How does a small protein hold on to a surface that is part greasy, part charged and part bare backbone? That is the problem posed by this site on an RNase H type-1 domain-containing protein from barley (Hordeum vulgare subsp. vulgare). Hydrophobic helical faces lie beside the edge of a strand, with arginines scattered around them. All structures and binding effects here are computed estimates, not measurements.

Target sequence: MVPSHQGKLTANQKEEVQPKDRVQRWTKPPPGWTKLNIDGDYSEGNKTGGAGMILRDEEGQVIFSSCRYLRTCSSALEAELMACLEGISIARVWSELPMIVELDCSCAVQMIVEEGIDRSPHATLVMQLKQALGEIGEHVISHVVRSRNALADALARLGRINHRTAVWLRGIPEEVDTLCKEDSVG

Starting minibinder, 65 residues: SDGMVVLEVIDDGKPTTAEVNAEKRAIIKQAMKEQRELLAKTKDGKQRKIIKTIIVFLFMLLIHL

A model of the two together, with the target as the first chain:
Amino acid sequence: MVPSHQGKLTANQKEEVQPKDRVQRWTKPPPGWTKLNIDGDYSEGNKTGGAGMILRDEEGQVIFSSCRYLRTCSSALEAELMACLEGISIARVWSELPMIVELDCSCAVQMIVEEGIDRSPHATLVMQLKQALGEIGEHVISHVVRSRNALADALARLGRINHRTAVWLRGIPEEVDTLCKEDSVG
Amino acid sequence: SDGMVVLEVIDDGKPTTAEVNAEKRAIIKQAMKEQRELLAKTKDGKQRKIIKTIIVFLFMLLIHL
């Protein structure tokens, strides 16, 4: 189990229980890269979703952030894929730099990187997503643990809970400001 | 943070039907057409990026509808 795929998983290492103060945190991208964090939020109880997106530069400064309310959403996977499509589509407008795209949903990552025609109920969305990825330059799609994706998660919840869809340039909503500052410390 | 809000929508919770959604799709498509026409006339690089962002926003509304 490896939360990030920015490098090859090359060893059979057993996962150990770690002290709470070693929880994996968001890390800045390498110089010359940007990092896009994506998350979906889903409520089975009322079949609603949210999408959260944030693009940051090598210094951890926000290029854009966004949240979206999904009035009807059939699954957590759908919310994640919608967030990813929108996030990539906006990111390519604002940056031509190489991009790391981080998600905390391994199923979504697999669907995005798998070759061939997707035959799931999400086939059209996956096709559009793959086309959008083909239009950005150098990129890496990476699965990360949830603790490395906290800001995108908070944005997704903001969208769903507040029924809010918004885009911020060079900033974030006040509700997630503390999380953004915490990410920048690393 | 001193970010700028480009677009914001709060969902009003009104019921939807196929007929209401068809009307909304038409409105969104017309708005997208107008933004594409504005983009064709816009030379400023930042303004062009803002228009492109609005088009993405509208497209995502359309496919979610």

The binder initially pairs its first strand with target residues 163 to 169 and lays its second helix across the target's helices, from Trp94 to Met82.

## Positions 14 and 16

Relative to the starting design, changing binder Lys14 to Phe and Thr16 to Val probably weakens binding. Position 14 still hydrogen bonds to target Arg71 through its backbone, and position 16 still only grazes that arginine, so the contacts offer no explanation. The starting design stays.

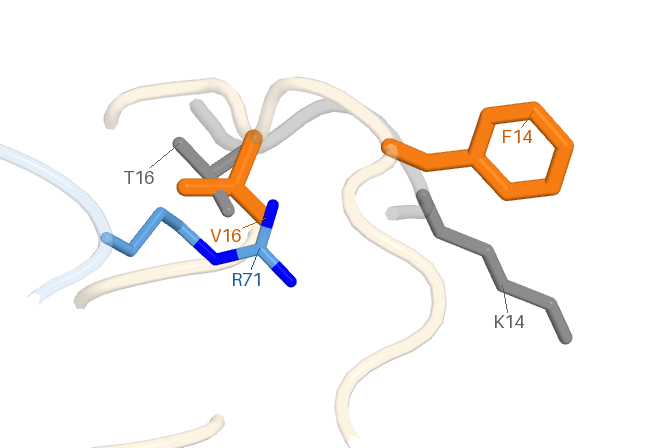
Lys14 to Phe and Thr16 to Val near target Arg71, with old side chains in gray, new ones in orange and target residues in blue. Only one of the repeated predictions is pictured each time, with dashes for its possible hydrogen bonds; only those that persist from model to model count as bonds in the text.

## Positions 8, 49, 60 and 64

With binder Glu8 to Leu, Lys49 to Tyr, Met60 to Tyr and His64 to Leu, the complex is predicted to weaken sharply. No reliable pose emerges. Glu8 had a salt bridge to target Arg164, and Lys49 lay against target Val93 and Trp94. Met60 rested on target Met82, Leu85 and Glu86, while His64 hydrogen bonded to the backbone of target Arg71. Leucine can replace neither polar interaction, and tyrosine may fit poorly, but the blame cannot be divided.

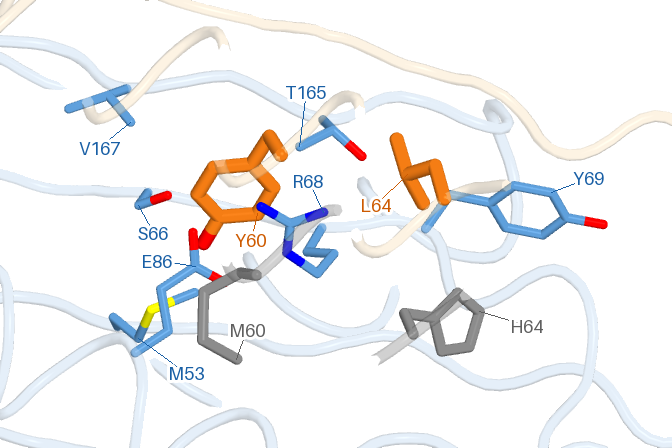
Met60 to Tyr and His64 to Leu, overlaid on the earlier pose near target Arg68, Tyr69 and Glu86.

## Positions 50 and 57

A quick look at binder Ile50 to Trp with Phe57 to Glu: predicted binding suffers badly. The binder has no convincing placement. Ile50 had leaned on target Trp94, and Phe57 on target Thr165. A bulkier ring could crowd the first spot, while a carboxylate would be costly to bury in the second.

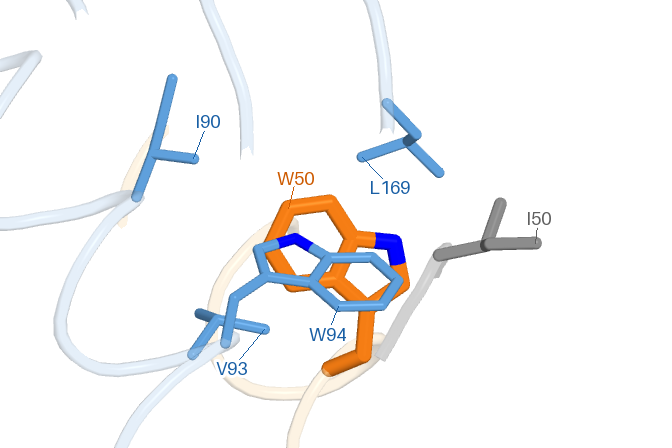
Ile50 to Trp, overlaid on the earlier pose beside target Ile90, Val93, Trp94 and Leu169.

## Positions 12 and 57

Following binder Asp12 to Arg and Phe57 to Asn, the modelled complex shows severely impaired binding. Its geometry is left uncertain. Asp12 had formed a salt bridge with target Arg71, which an arginine would tend to repel, and Asn offers little of the nonpolar surface of Phe57. Either could matter.

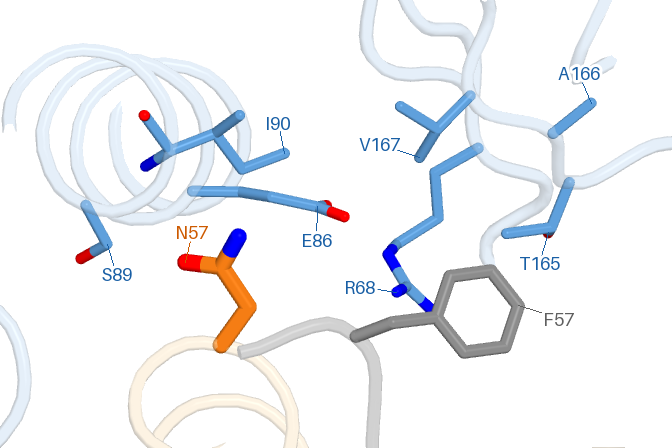
Phe57 to Asn, overlaid on the earlier pose among target Arg68, Glu86, Thr165 and Val167.

## Positions 3 and 6

Against the best design so far, still the original, binder Gly3 to Met with Val6 to Lys is expected to bind worse. Val6 had paired with the backbone of target Val167 and touched both its side chain and Leu169. Lys6 instead lies on target Trp168, near the like charge of Arg164, and binder Val5 takes over from Met4 in pairing with target Leu169. Met3 makes little contact. The strand seems to slip, perhaps because lysine suits the hydrophobic spot poorly.

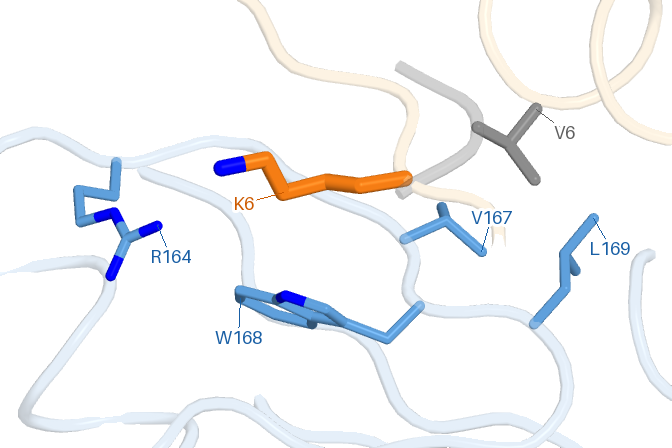
Val6 to Lys beside target Arg164, Val167, Trp168 and Leu169.

## Positions 6 and 56

Owing to binder Val6 to Ala and Val56 to Met, the predicted complex becomes much weaker. No dependable pose is found. Alanine offers less surface to target Val167 and Leu169 and favors strands less than valine does. Methionine may be too long for the place Val56 held against target Ser89 and Ile90.

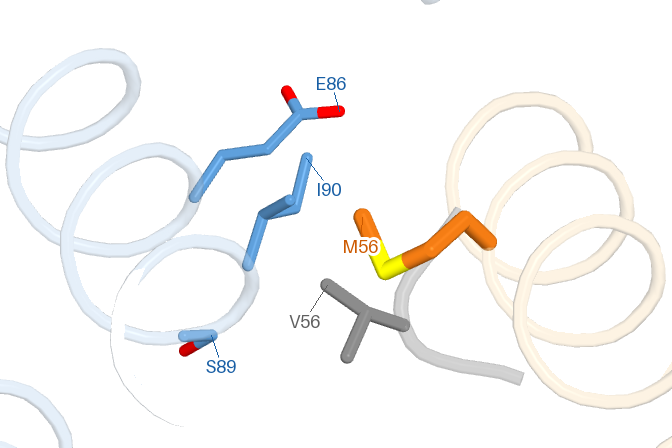
Val56 to Met, overlaid on the earlier pose at target Glu86, Ser89 and Ile90.

## Positions 57 and 59

A quick pass on binder Phe57 to Ser and Phe59 to Leu: the pair seems to hurt predicted binding. Ser57 loses both the packing on target Thr165 and the backbone hydrogen bond to target Arg68. The binder shifts, and position 59, which had only brushed target Gln128, now rests on target Ser89 and Ile90. That new contact apparently cannot make up for the losses.

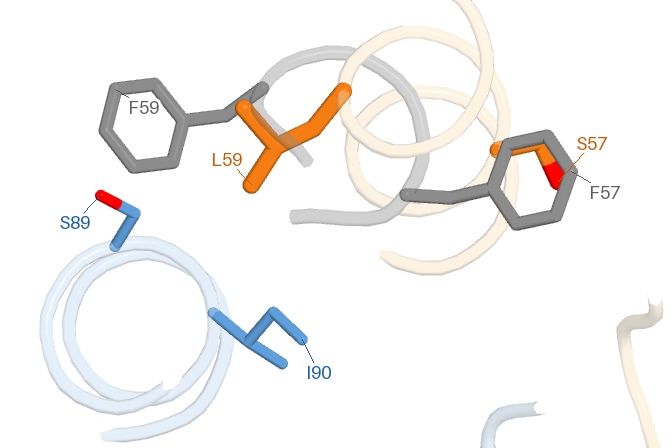
Phe57 to Ser and Phe59 to Leu near target Ser89 and Ile90, with the old binder overlaid on the new pose.

## Positions 4, 10, 13 and 63

After binder Met4 to Ile, Ile10 to Lys, Gly13 to Gln and Ile63 to His, the complex shows poorer computed binding. Position 4 moves from target Leu169 to Trp168 and Gly171, and position 10 lets go of target Arg164. Position 63 leaves target Met82 for Arg68 and Glu86, while Gln13 stays peripheral. The shifted pose also gives up several original backbone pairings, which may contribute.

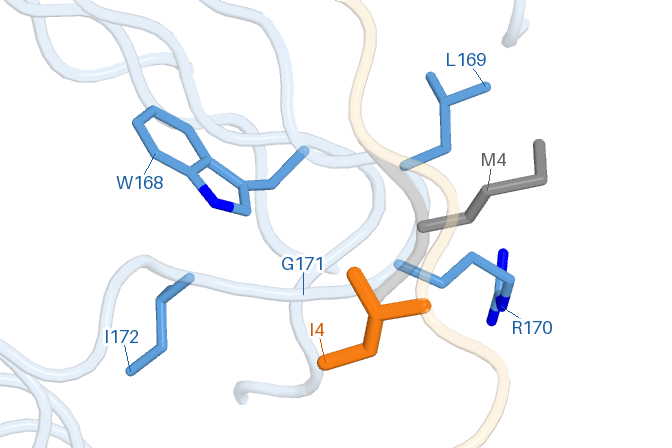
Met4 to Ile beside target Trp168, Leu169 and Gly171.

## Positions 11 and 63

Compared with the best design so far, binder Asp11 to Gln with Ile63 to Val probably binds far worse. Asp11 had a salt bridge to target Arg71, packing on Tyr69 and a backbone pairing with His163; neutral Gln11 keeps only glancing contacts. The smaller Val63 leaves target Met82 for Arg68 as the pose shifts. Both strand and helix appear to lose a foothold.

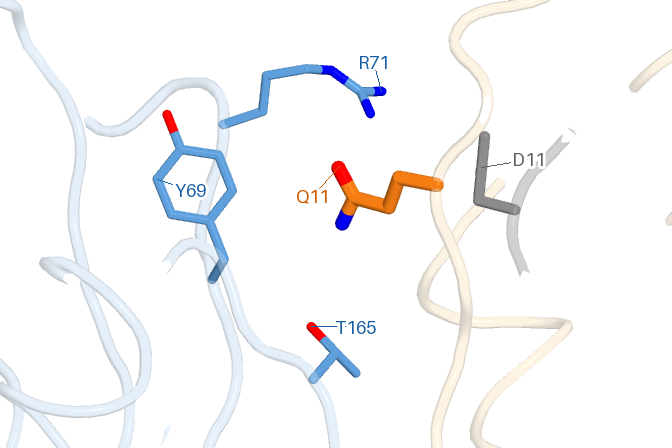
Asp11 to Gln near target Tyr69, Arg71 and Thr165, with the old binder overlaid on the new pose.

## Positions 8 and 56

With binder Glu8 to Tyr and Val56 to Phe, the complex is expected to weaken greatly. It has no trustworthy pose. Tyrosine cannot form the salt bridge to target Arg164, and phenylalanine may be too large to sit against target Ser89 and Ile90. Each idea fits the other variant at that position, but neither is tested alone.

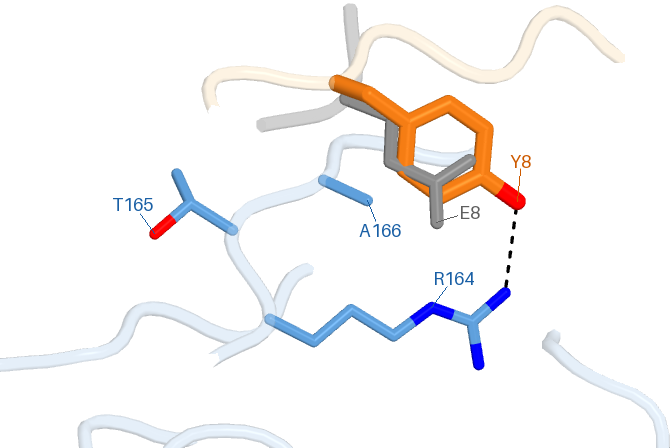
Glu8 to Tyr beside target Arg164, Thr165 and Ala166.

## Positions 6 and 61

A quick look at binder Val6 to Ile with Leu61 to Val: the pair seems to help predicted binding. Ile6 keeps valine's backbone pairing and its contacts with target Val167 and Leu169, and binder Leu7 gains packing on Val167. Position 61 still just skims target Arg68, while binder His64 loses its hydrogen bond to target Arg71. Unlike Lys or Ala, Ile keeps a branched, strand-friendly shape and adds nonpolar surface, which may help. Both changes carry forward.

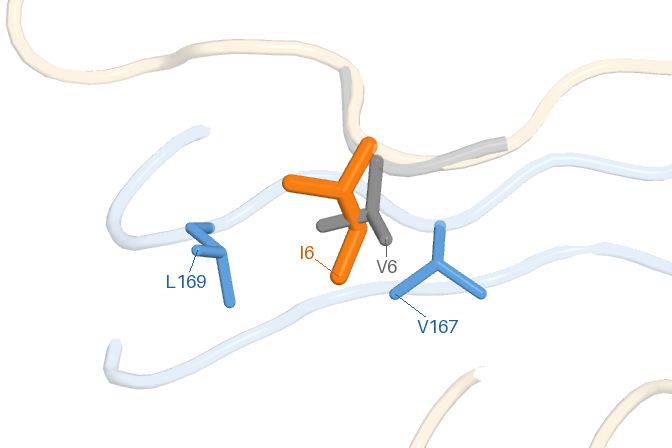
Val6 to Ile against target Val167 and Leu169.

## Positions 12, 27, 63 and 64

Following binder Asp12 to Gln, Ile27 to Asp, Ile63 to Leu and His64 to Asn, the modelled complex shows improved binding. Gln12 gives up the salt bridge to target Arg71, position 27 remains out of contact, and Leu63 preserves the packing on target Met82.

His64 had been hydrogen bonding to the backbone of target Thr72. Asn64 loses touch with target Met82 but bonds to the backbones of both Arg71 and Thr72, and its own backbone also engages Thr72. A compact amide plausibly suits this loop, although binder Gly13, Thr53 and Phe57 gain contacts too. All four changes are kept.

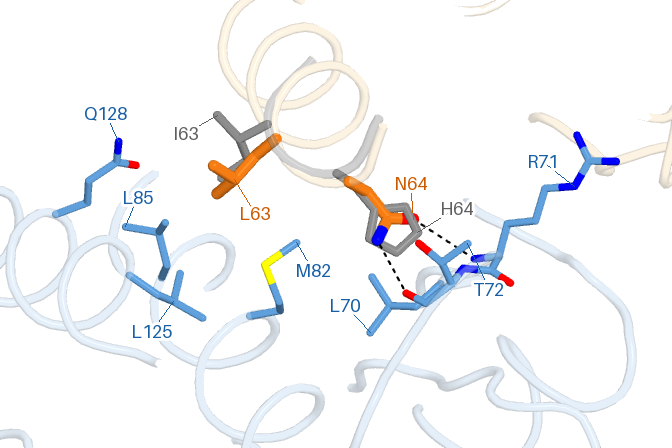
His64 to Asn and Ile63 to Leu near target Leu70, Arg71, Thr72 and Met82.

## Positions 4 and 60

Relative to the best design so far, binder Met4 to Leu with Met60 to Gln is predicted to bind much worse. No clear pose survives. Met4 had paired with target Leu169 through its backbone, which leucine could also do. That casts more suspicion on Gln60, which puts a polar amide where methionine met target Met82, Leu85 and Glu86.

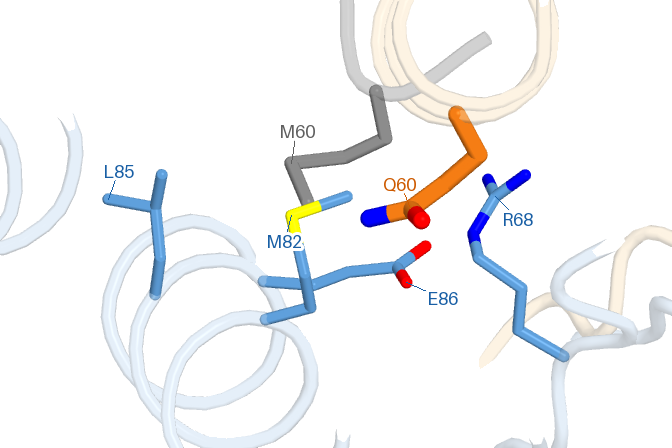
Met60 to Gln, overlaid on the earlier pose among target Arg68, Met82, Leu85 and Glu86.

## Positions 18 and 57

Owing to binder Ala18 to Val and Phe57 to Leu, the computed complex weakens greatly. The binder adopts a different pose. Position 18 has no lasting contact either way, while Leu57 loses target Arg68 and Thr165 and merely grazes Val167. Together with the Glu, Asn and Ser variants, this suggests that position 57 needs a broad ring as well as hydrophobicity.

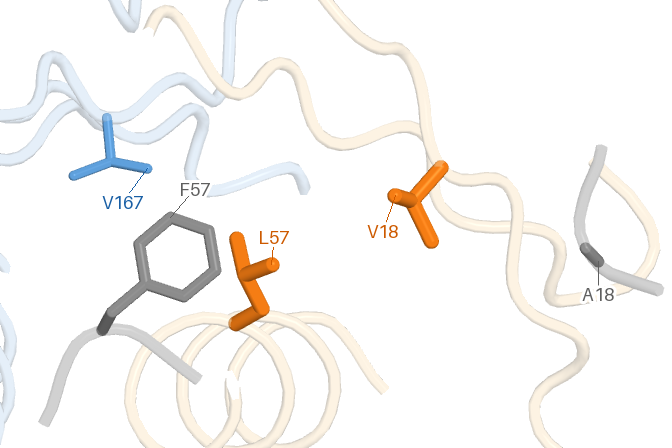
Phe57 to Leu and Ala18 to Val, with target Val167 drawn and the old binder overlaid on the new pose.

## Positions 61 and 64

A quick pass on binder Val61 to Leu and Asn64 to His, both returns to the original: they seem to hurt predicted binding. Position 61 remains marginal to target Arg68. His64 regains target Met82 and reaches the backbones of Arg71 and Thr72, but its own backbone no longer bonds to Thr72. That loss may matter, though the two changes cannot be separated. Val61 and Asn64 stay.

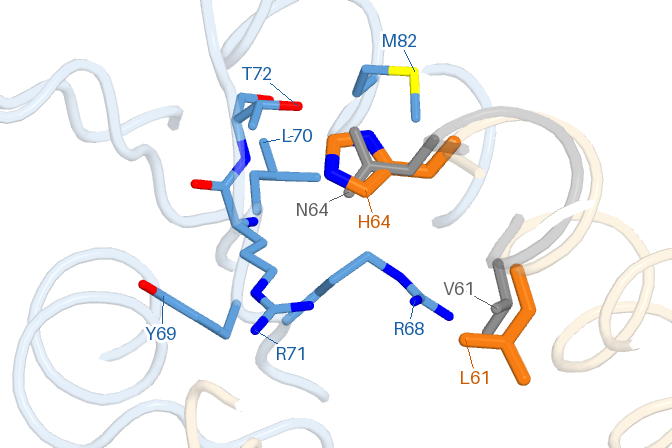
Asn64 to His and Val61 to Leu near target Arg68, Leu70, Arg71, Thr72 and Met82.

## Positions 18 and 24

After binder Ala18 to Val and Lys24 to Asn, the complex shows better predicted binding. Lys24 had held a positive charge near target Arg71, so neutral Asn may relieve repulsion. Neither new side chain steadily touches the target, and Val18 could act through the binder's fold.

The pose also shifts, rearranging the strand pairing. Binder Glu8 now makes backbone hydrogen bonds with target Thr165 and Val167, while Met4 and Ile6 lose theirs. Both changes are kept.

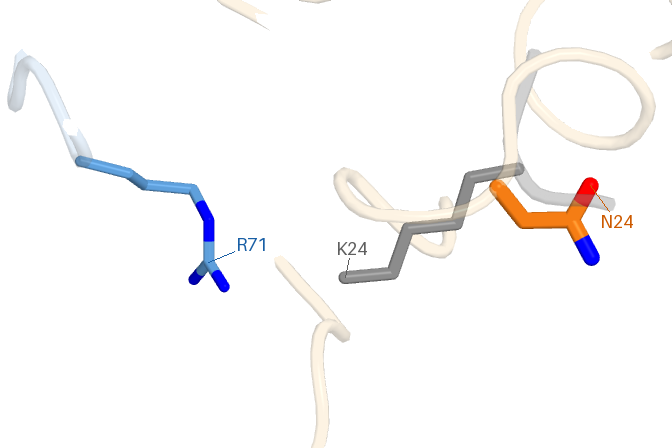
Lys24 to Asn near target Arg71.

## Positions 50 and 52

Against the best design so far, binder Ile50 to Ser with Lys52 to Met probably binds far worse. Ile50 had packed against target Trp94 and Leu169, and the small, polar serine holds neither. Lys52 had rested on target Val93, which Met52 only brushes. Binder Met60 also loses target Met82, suggesting that the helix loosens well beyond the changed positions. Neither change is kept.

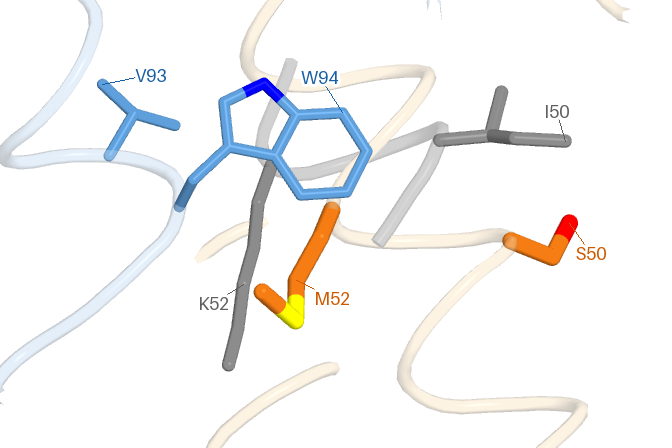
Ile50 to Ser and Lys52 to Met near target Val93 and Trp94, with the old binder overlaid on the new pose.

## What the target wants

The best design overall: SDGMVILEVIDQGKPTTVEVNAENRADIKQAMKEQRELLAKTKDGKQRKIIKTIIVFLFMVLLNL

It carries Val6 to Ile, Asp12 to Gln, Ala18 to Val, Lys24 to Asn, Ile27 to Asp, Leu61 to Val, Ile63 to Leu and His64 to Asn. It is predicted to bind far better than the start, with a confidently modelled interface.

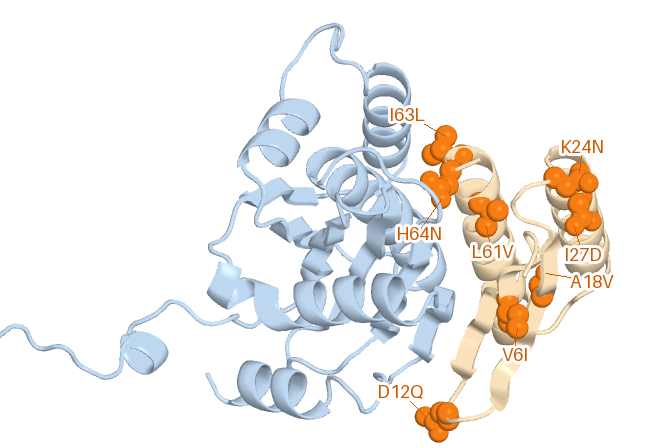
The whole final complex, with the target in pale blue, the binder in pale orange and side chains that differ from the start as orange spheres.

Because every variant combines changes, preferences at single positions are inferences. On the binder's helix, the predictions favor Ile50 against target Trp94 and Leu169, a compact Val56 against Ser89 and Ile90, and an aromatic Phe57 over Glu86 and residues 165 to 167. They favor flexible, nonpolar Met60 and Leu63 at target Met82, and an amide at binder position 64 for the Arg71 and Thr72 loop. Binder Lys49 and Lys52 cover target Val93, and Thr53 hydrogen bonds to target Trp94.

Along the target's strand, the predictions favor backbone pairing, finally supplied by binder Glu8 and Ile10, with nonpolar support from Leu7 and Val9. Acids suit the target's arginines: binder Glu8 meets Arg164, and Glu23 meets Arg71. The predictions argue against positive charge near those arginines, extra bulk at binder position 56, polar replacements at 50, 60 or 63, and giving up the ring at 57.